# Nanobody design against an ArnR1-like winged helix-turn-helix protein

The starting design was a nanobody set against the helices and an adjoining loop of an ArnR1-like winged helix-turn-helix domain-containing protein from Sulfolobaceae. Every structure and outcome here was computed, and none was measured.

Starting nanobody: QVQLVESGGGLVQPGGSLRLSCAASGFAFFFFRMNWVRQPPGKGLEWVSGIDGDGDETTYADSVEGRFTIIRDNDKKMVYLQMTSLKTEDTAVYYCARELDFDYPPDLDFMDVEGQGTQVTVSS

Target: MTYGYNIFTVIKFSDNVYKLQLIYYSMQLERRKRGTMEIMFDILRNCEPKCGITRVIYGAGINYVVAQKYLDQLVKVGALNIKTENDRKIYEITEKGKLLRTHIEEFIKIRENLYSAKEKVSELLRTDSE

The predicted pose of the binder on its target:
Amino acid sequence: MTYGYNIFTVIKFSDNVYKLQLIYYSMQLERRKRGTMEIMFDILRNCEPKCGITRVIYGAGINYVVAQKYLDQLVKVGALNIKTENDRKIYEITEKGKLLRTHIEEFIKIRENLYSAKEKVSELLRTDSE
Amino acid sequence: QVQLVESGGGLVQPGGSLRLSCAASGFAFFFFRMNWVRQPPGKGLEWVSGIDGDGDETTYADSVEGRFTIIRDNDKKMVYLQMTSLKTEDTAVYYCARELDFDYPPDLDFMDVEGQGTQVTVSS
């Protein structure tokens, strides 16, 4: 899980939606479900220069059905090339895949820093009537 | 070119039903969370519902939970919003919006609204 700074702050049009967003964030801090971006990143960082499905399953912490779905999508988008070696599927990361891996990691870090800074400002602006 | 094309809006009476559609093209649809957002007359955008990239997690605004259902079809690159028990307060232009599917709650600031939207009018 993140450092507990992955606060989703949603300034929405009603208090009920805002309260729901805060509850959702609180539940996400205790959950370990990754989005497709995090799963893609975990696959790509385990596939340099290449990988088989077993390395994807264990390296990204996903089951066979999920791994096949992601690998098919990553080939379609051009992040991985597929070939057959000794009757086994082997995936090779492309230059596009390396760029995706790098920018996804960068995005995650920037967002964590953004939420950390927002929380620090919010803490400094708290009053006793909270 | 990234395109999101909404359809299926119309005029209905309170208590009625509608199904909205969103056709997506020009991007790797699987890796995006898809959302419905709406703009009531004279007001700003309001988030309605979201569905993650693999379709196994759905979220709803409190005002529509239990009445609306979001569905996605990754093979057809479609998103739907099944609306039931419609109220006059649901009158709005409805847009579908894409959001990179990271593990965090829906955030309007990170959503891309690309289409013209589809008008839903609930009137007695």

Numbering runs sequentially along each chain, and residues are the nanobody's unless marked as the target's. F30 and F31 lay against target T36, Y70 and Q73. In the long third binding loop, D101 made backbone hydrogen bonds with target T36 and M37, while F102 sat among target M37, I104, F107 and I108. D52 and D56 formed salt bridges with target K33.

## Step 1: D101→E + F102→M

D101 had hydrogen-bonded to target T36 and M37, and F102 had covered the neighbouring hydrophobic patch. The variant was predicted to bind worse, so the start remained the incumbent.

The nanobody shifted, E101 only grazed the target, and M102 found no lasting partner. Aspartate's short reach, the aromatic ring or both probably held this loop in place.

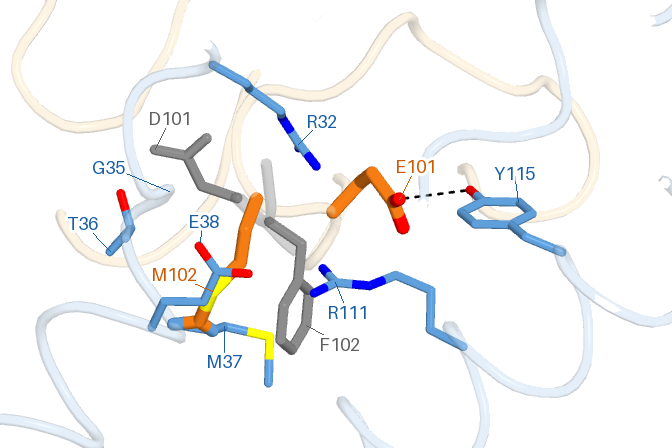
D101→E + F102→M near target T36, M37 and R111, with old side chains gray, new ones orange and target residues blue. These views use one predicted model apiece and draw its polar contacts as dashes; some don't hold up in repeat predictions, and the text doesn't count them.

## Step 2: D54→F + D103→G

D54 had brushed target K33, T36 and Y70, while D103 had contacted target K33, R34 and E38. Predicted binding was better, and both mutations entered the incumbent.

In a shifted pose, F54 rested on target V66, K69 and Y70, and G103 made little contact. The gain may reflect the new packing or the removal of a negative charge beside target E38.

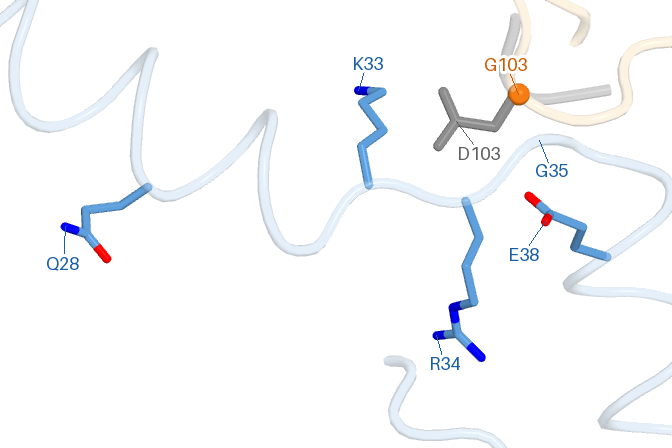
D103→G beside target K33, R34, G35 and E38.

## Step 3: L100→N + F102→M

Both residues had touched target M37, with F102 also reaching target I104, F107 and I108. This pair was predicted to bind far worse and was dropped.

No reliable pose emerged. A polar amide and a flexible methionine may cover this hydrophobic surface poorly.

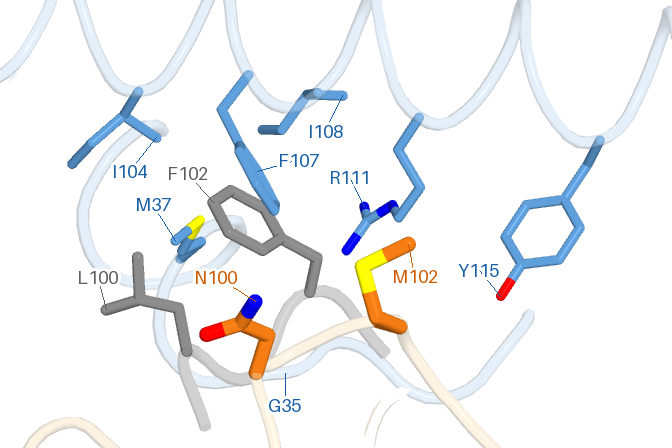
L100→N + F102→M near target M37, I104, F107 and I108.

## Step 4: D101→Q + D107→W

D101 had paired with the backbone of target T36 and M37, and D107 had formed a salt bridge with target R111. Binding was predicted to be much worse, and the incumbent stood.

Q101 kept the backbone bond only to target M37, and W107 leaned on target R111 without balancing its charge. The pose moved, separating F102 from target I108. The lost polar interactions plausibly outweighed the new contacts.

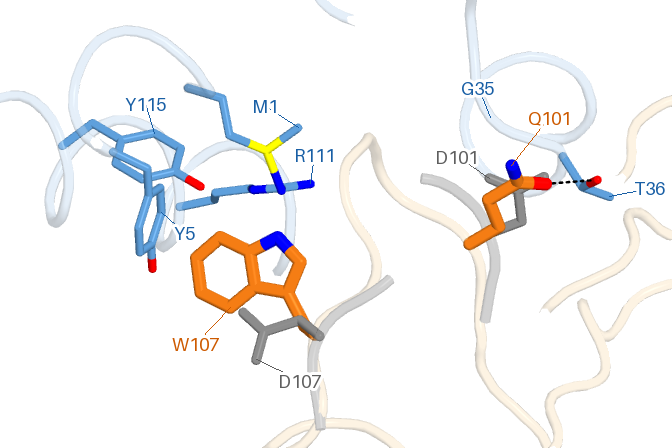
D101→Q + D107→W near target G35, T36 and R111, with the old binder overlaid on the new pose.

## Step 5: F54→D + E57→D

F54 had lain on target V66, K69 and Y70, and E57 had paired with target K33. The variant was predicted to bind about equally well and was not adopted.

D57 preserved the salt bridge, while D54 merely skimmed target K69. The ring thus looked dispensable, suggesting that glycine had mattered more in step 2, though neither mutation was tested alone.

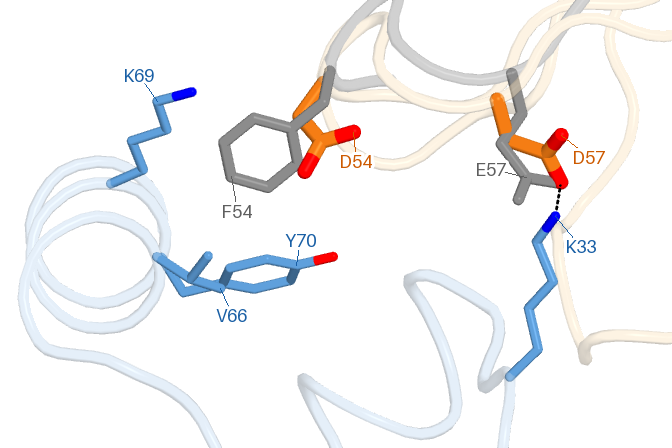
F54→D + E57→D with target K33, V66, K69 and Y70.

## Step 6: F54→R + F110→Q

F54 had covered target V66, K69 and Y70, and F110 had met target F107 and R111. With worse predicted binding, neither mutation was kept.

R54 retained only target Y70, Q110 made scant contact, and D107 lost its salt bridge. Reduced hydrophobic cover or a positive charge near target K69 could be responsible.

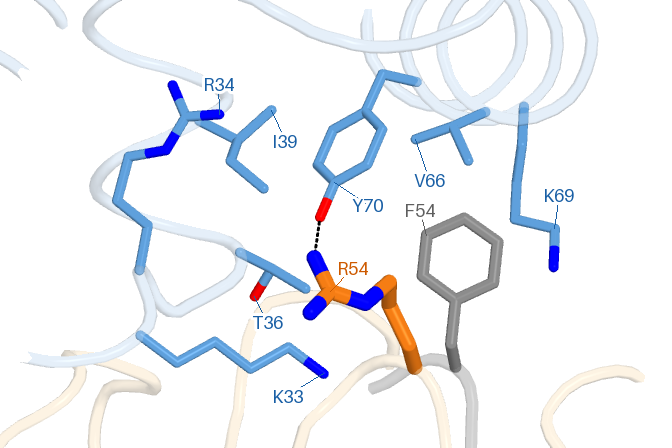
F54→R among target K33, V66, K69 and Y70.

## Step 7: A28→F + F30→L

A28 had just reached target V77, while F30 had spanned target K69, Y70 and Q73. The result was predicted to bind worse and was set aside.

F28 gained target K76 and V77, but L30 held only target Q73, and F31 left target L74. Extra packing at the edge apparently could not replace the ring at position 30.

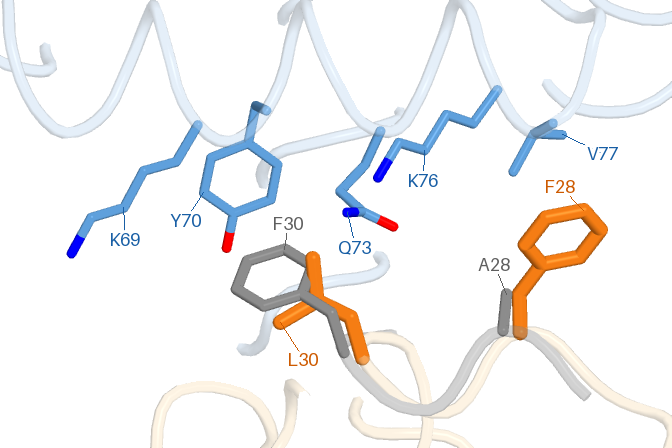
A28→F + F30→L along target K69, Y70, Q73, K76 and V77.

## Step 8: F54→P + L100→Y + D101→M + G103→M

F54 had packed around target Y70, L100 and D101 had engaged target M37, and G103 had lain near target G35 and E38. Together the mutations were predicted to bind worse, leaving the incumbent unchanged.

P54 kept target Y70, but the mutated loop residues now met target F107, R111 and Y115. The backbone bonds at position 101 vanished, which may have unseated the loop.

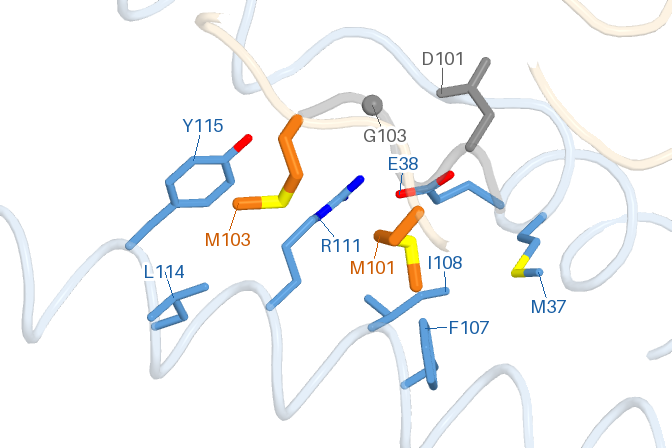
D101→M + G103→M near target F107, R111 and Y115.

## Step 9: G53→S + F54→D + G103→D + D107→Y

The glycines had made only glancing contacts, F54 had sat against the target's Y70 helix, and D107 had paired with target R111. Far worse predicted binding ruled this set out.

The pose was too uncertain to interpret. Losing the salt bridge and restoring an acid near target E38 are possible causes.

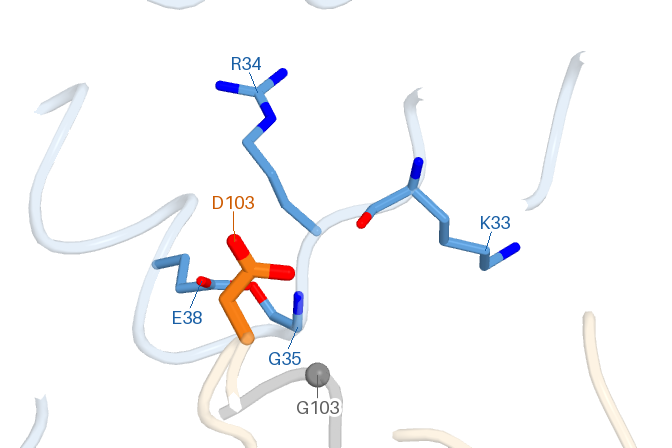
G103→D near target K33, R34 and E38, with the variant placed on the earlier pose.

## Step 10: F30→E + D107→W

F30 had rested on target K69, Y70 and Q73, and D107 had countered the charge of target R111. This variant was predicted to bind far worse and was discarded.

It had no dependable pose. All three variants with an aromatic residue at 107 fared very poorly, hinting that bulk or lost charge hurt there, although each carried other mutations.

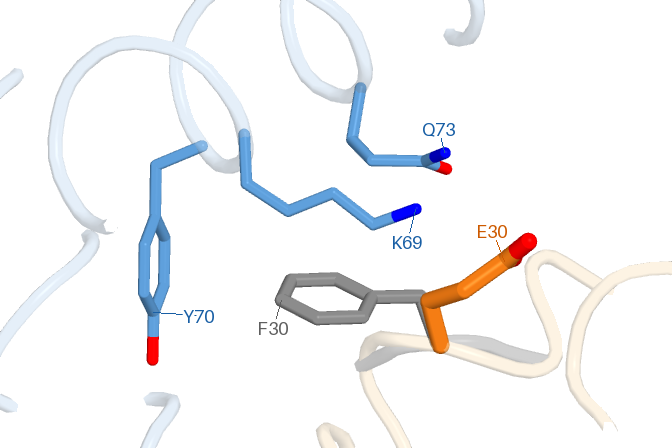
F30→E near target K69, Y70 and Q73, with the variant placed on the earlier pose.

## Step 11: R33→K + E57→D + L100→F + D109→E

The nanobody's R33 and D109 had lacked steady target contacts, E57 had paired with target K33, and L100 had touched target M37. The combination was predicted to bind better and became the incumbent.

F100 bridged target M37 and F107, E109 formed a salt bridge with target K118, and D101 gained hydrogen bonds to target T36. D57 kept its salt bridge, D107 lost its own, and the nanobody's K33 stayed unengaged. The broader ring and longer acid may both have helped.

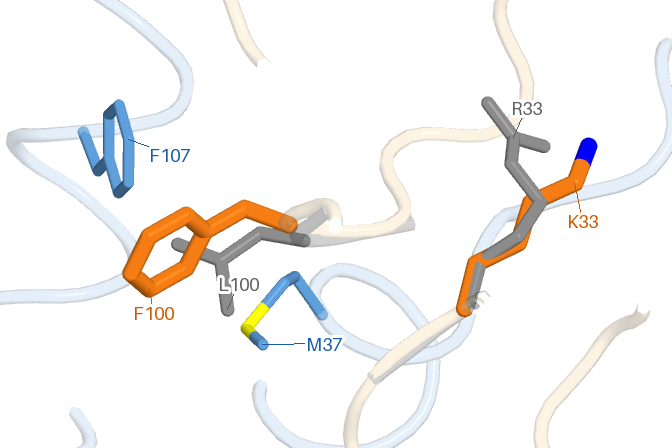
L100→F + R33→K with target M37 and F107, the old binder overlaid on the new pose.

## Step 12: D57→I + P105→K

D57 had formed a salt bridge with target K33, and P105 had grazed target R111. The prediction was for worse binding, so the incumbent stayed.

I57 still touched target K33 but could not pair with its charge, while K105 brought a positive charge near target R111. Either electrostatic change could explain the decline.

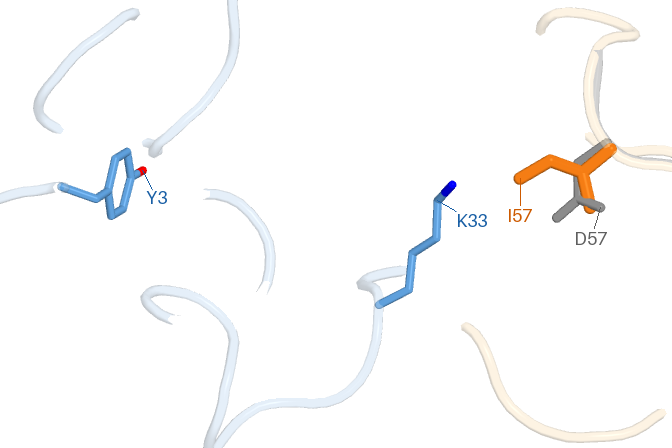
D57→I beside target Y3 and K33.

## Step 13: F30→E + F102→T

F30 had contacted target K69, Y70 and Q73, and F102 had contacted target M37, F107 and I108. Replacing both gave worse predicted binding, and the rings were retained.

E30 reached only target Q73. T102 hydrogen-bonded to target R111 but lost target I108, so the added bond apparently did not repay the lost aromatic packing.

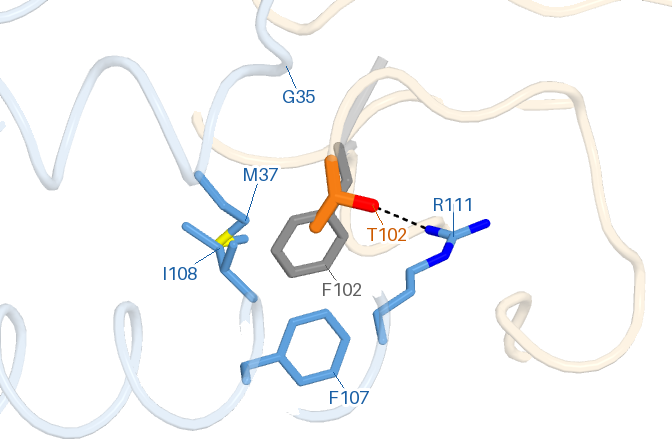
F102→T among target M37, F107, I108 and R111.

## Step 14: F54→D + G103→S

F54 had leaned on target V66, K69 and Y70, while G103 had skimmed target K33 and G35. Predicted binding was essentially unchanged, as was the choice of incumbent.

The pose shifted, with D54 pairing with target K33 and S103 hydrogen-bonding to target R32 and E38. These polar contacts may have offset the lost packing.

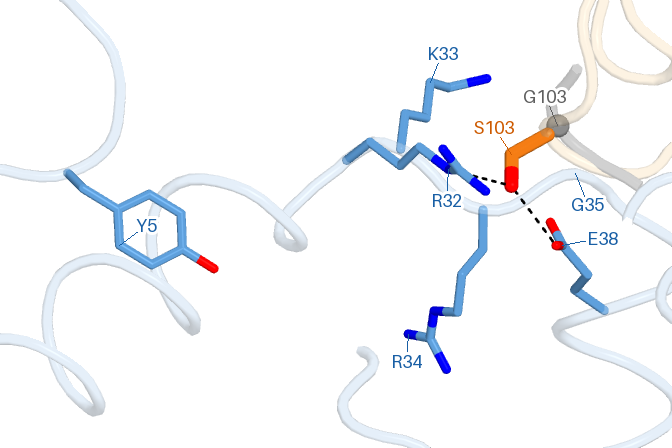
G103→S near target R32, K33 and E38.

## Step 15: F54→V + P106→S

F54 had packed against target V66, K69 and Y70, whereas P106 had no persistent partner. This variant was predicted to bind better, and both mutations were kept.

V54 touched those residues only lightly, and S106 remained unengaged. The contacts do not explain the gain.

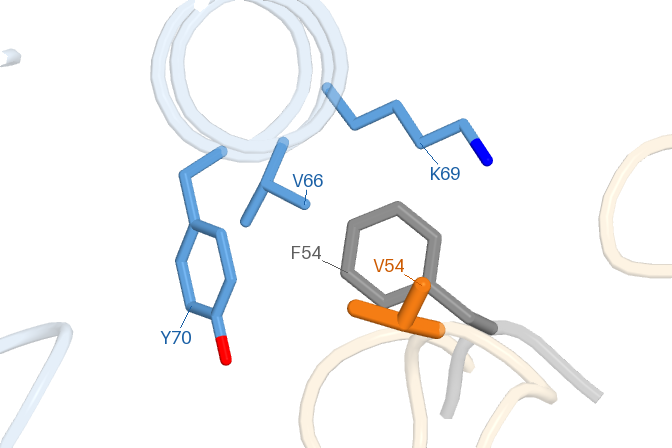
F54→V beside target V66, K69 and Y70.

## The resulting design

Step 15 gave the best design, predicted to bind far better than the start and with a confidently modelled interface. It carried R33→K + D54→V + E57→D + L100→F + D103→G + P106→S + D109→E.

Final nanobody: QVQLVESGGGLVQPGGSLRLSCAASGFAFFFFKMNWVRQPPGKGLEWVSGIDGVGDDTTYADSVEGRFTIIRDNDKKMVYLQMTSLKTEDTAVYYCAREFDFGYPSDLEFMDVEGQGTQVTVSS

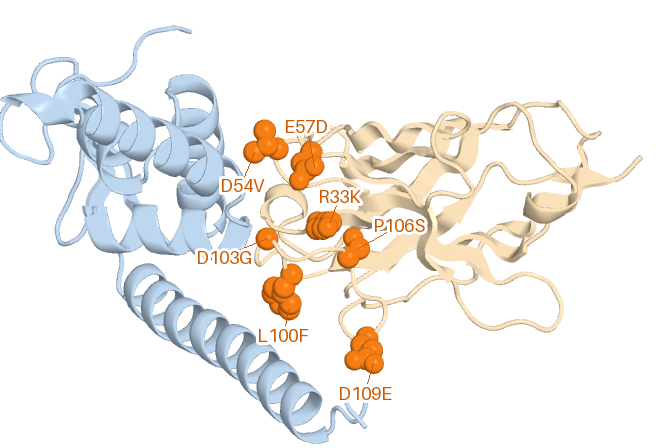
The final complex, with the target pale blue, the binder pale orange and side chains that differ from the start as orange spheres.

## What this target wants

The predictions favored aromatic cover on two surfaces: F30 and F31 around target Y70 and Q73, and F100 and F102 over target M37 and F107. Between them, D101 hydrogen-bonded to target T36 and M37, while Y104 and F110 flanked target R111.

They also favored acids at 57 and 109, facing target K33 and K118, and a small, uncharged residue at 103. Position 54 needed no ring.

The changes to avoid were removing the rings at 30, 102 or 110, lengthening D101, removing the acid at 57, and placing an aromatic residue at 107. Mutations always came in groups, so each single-position preference remains an inference.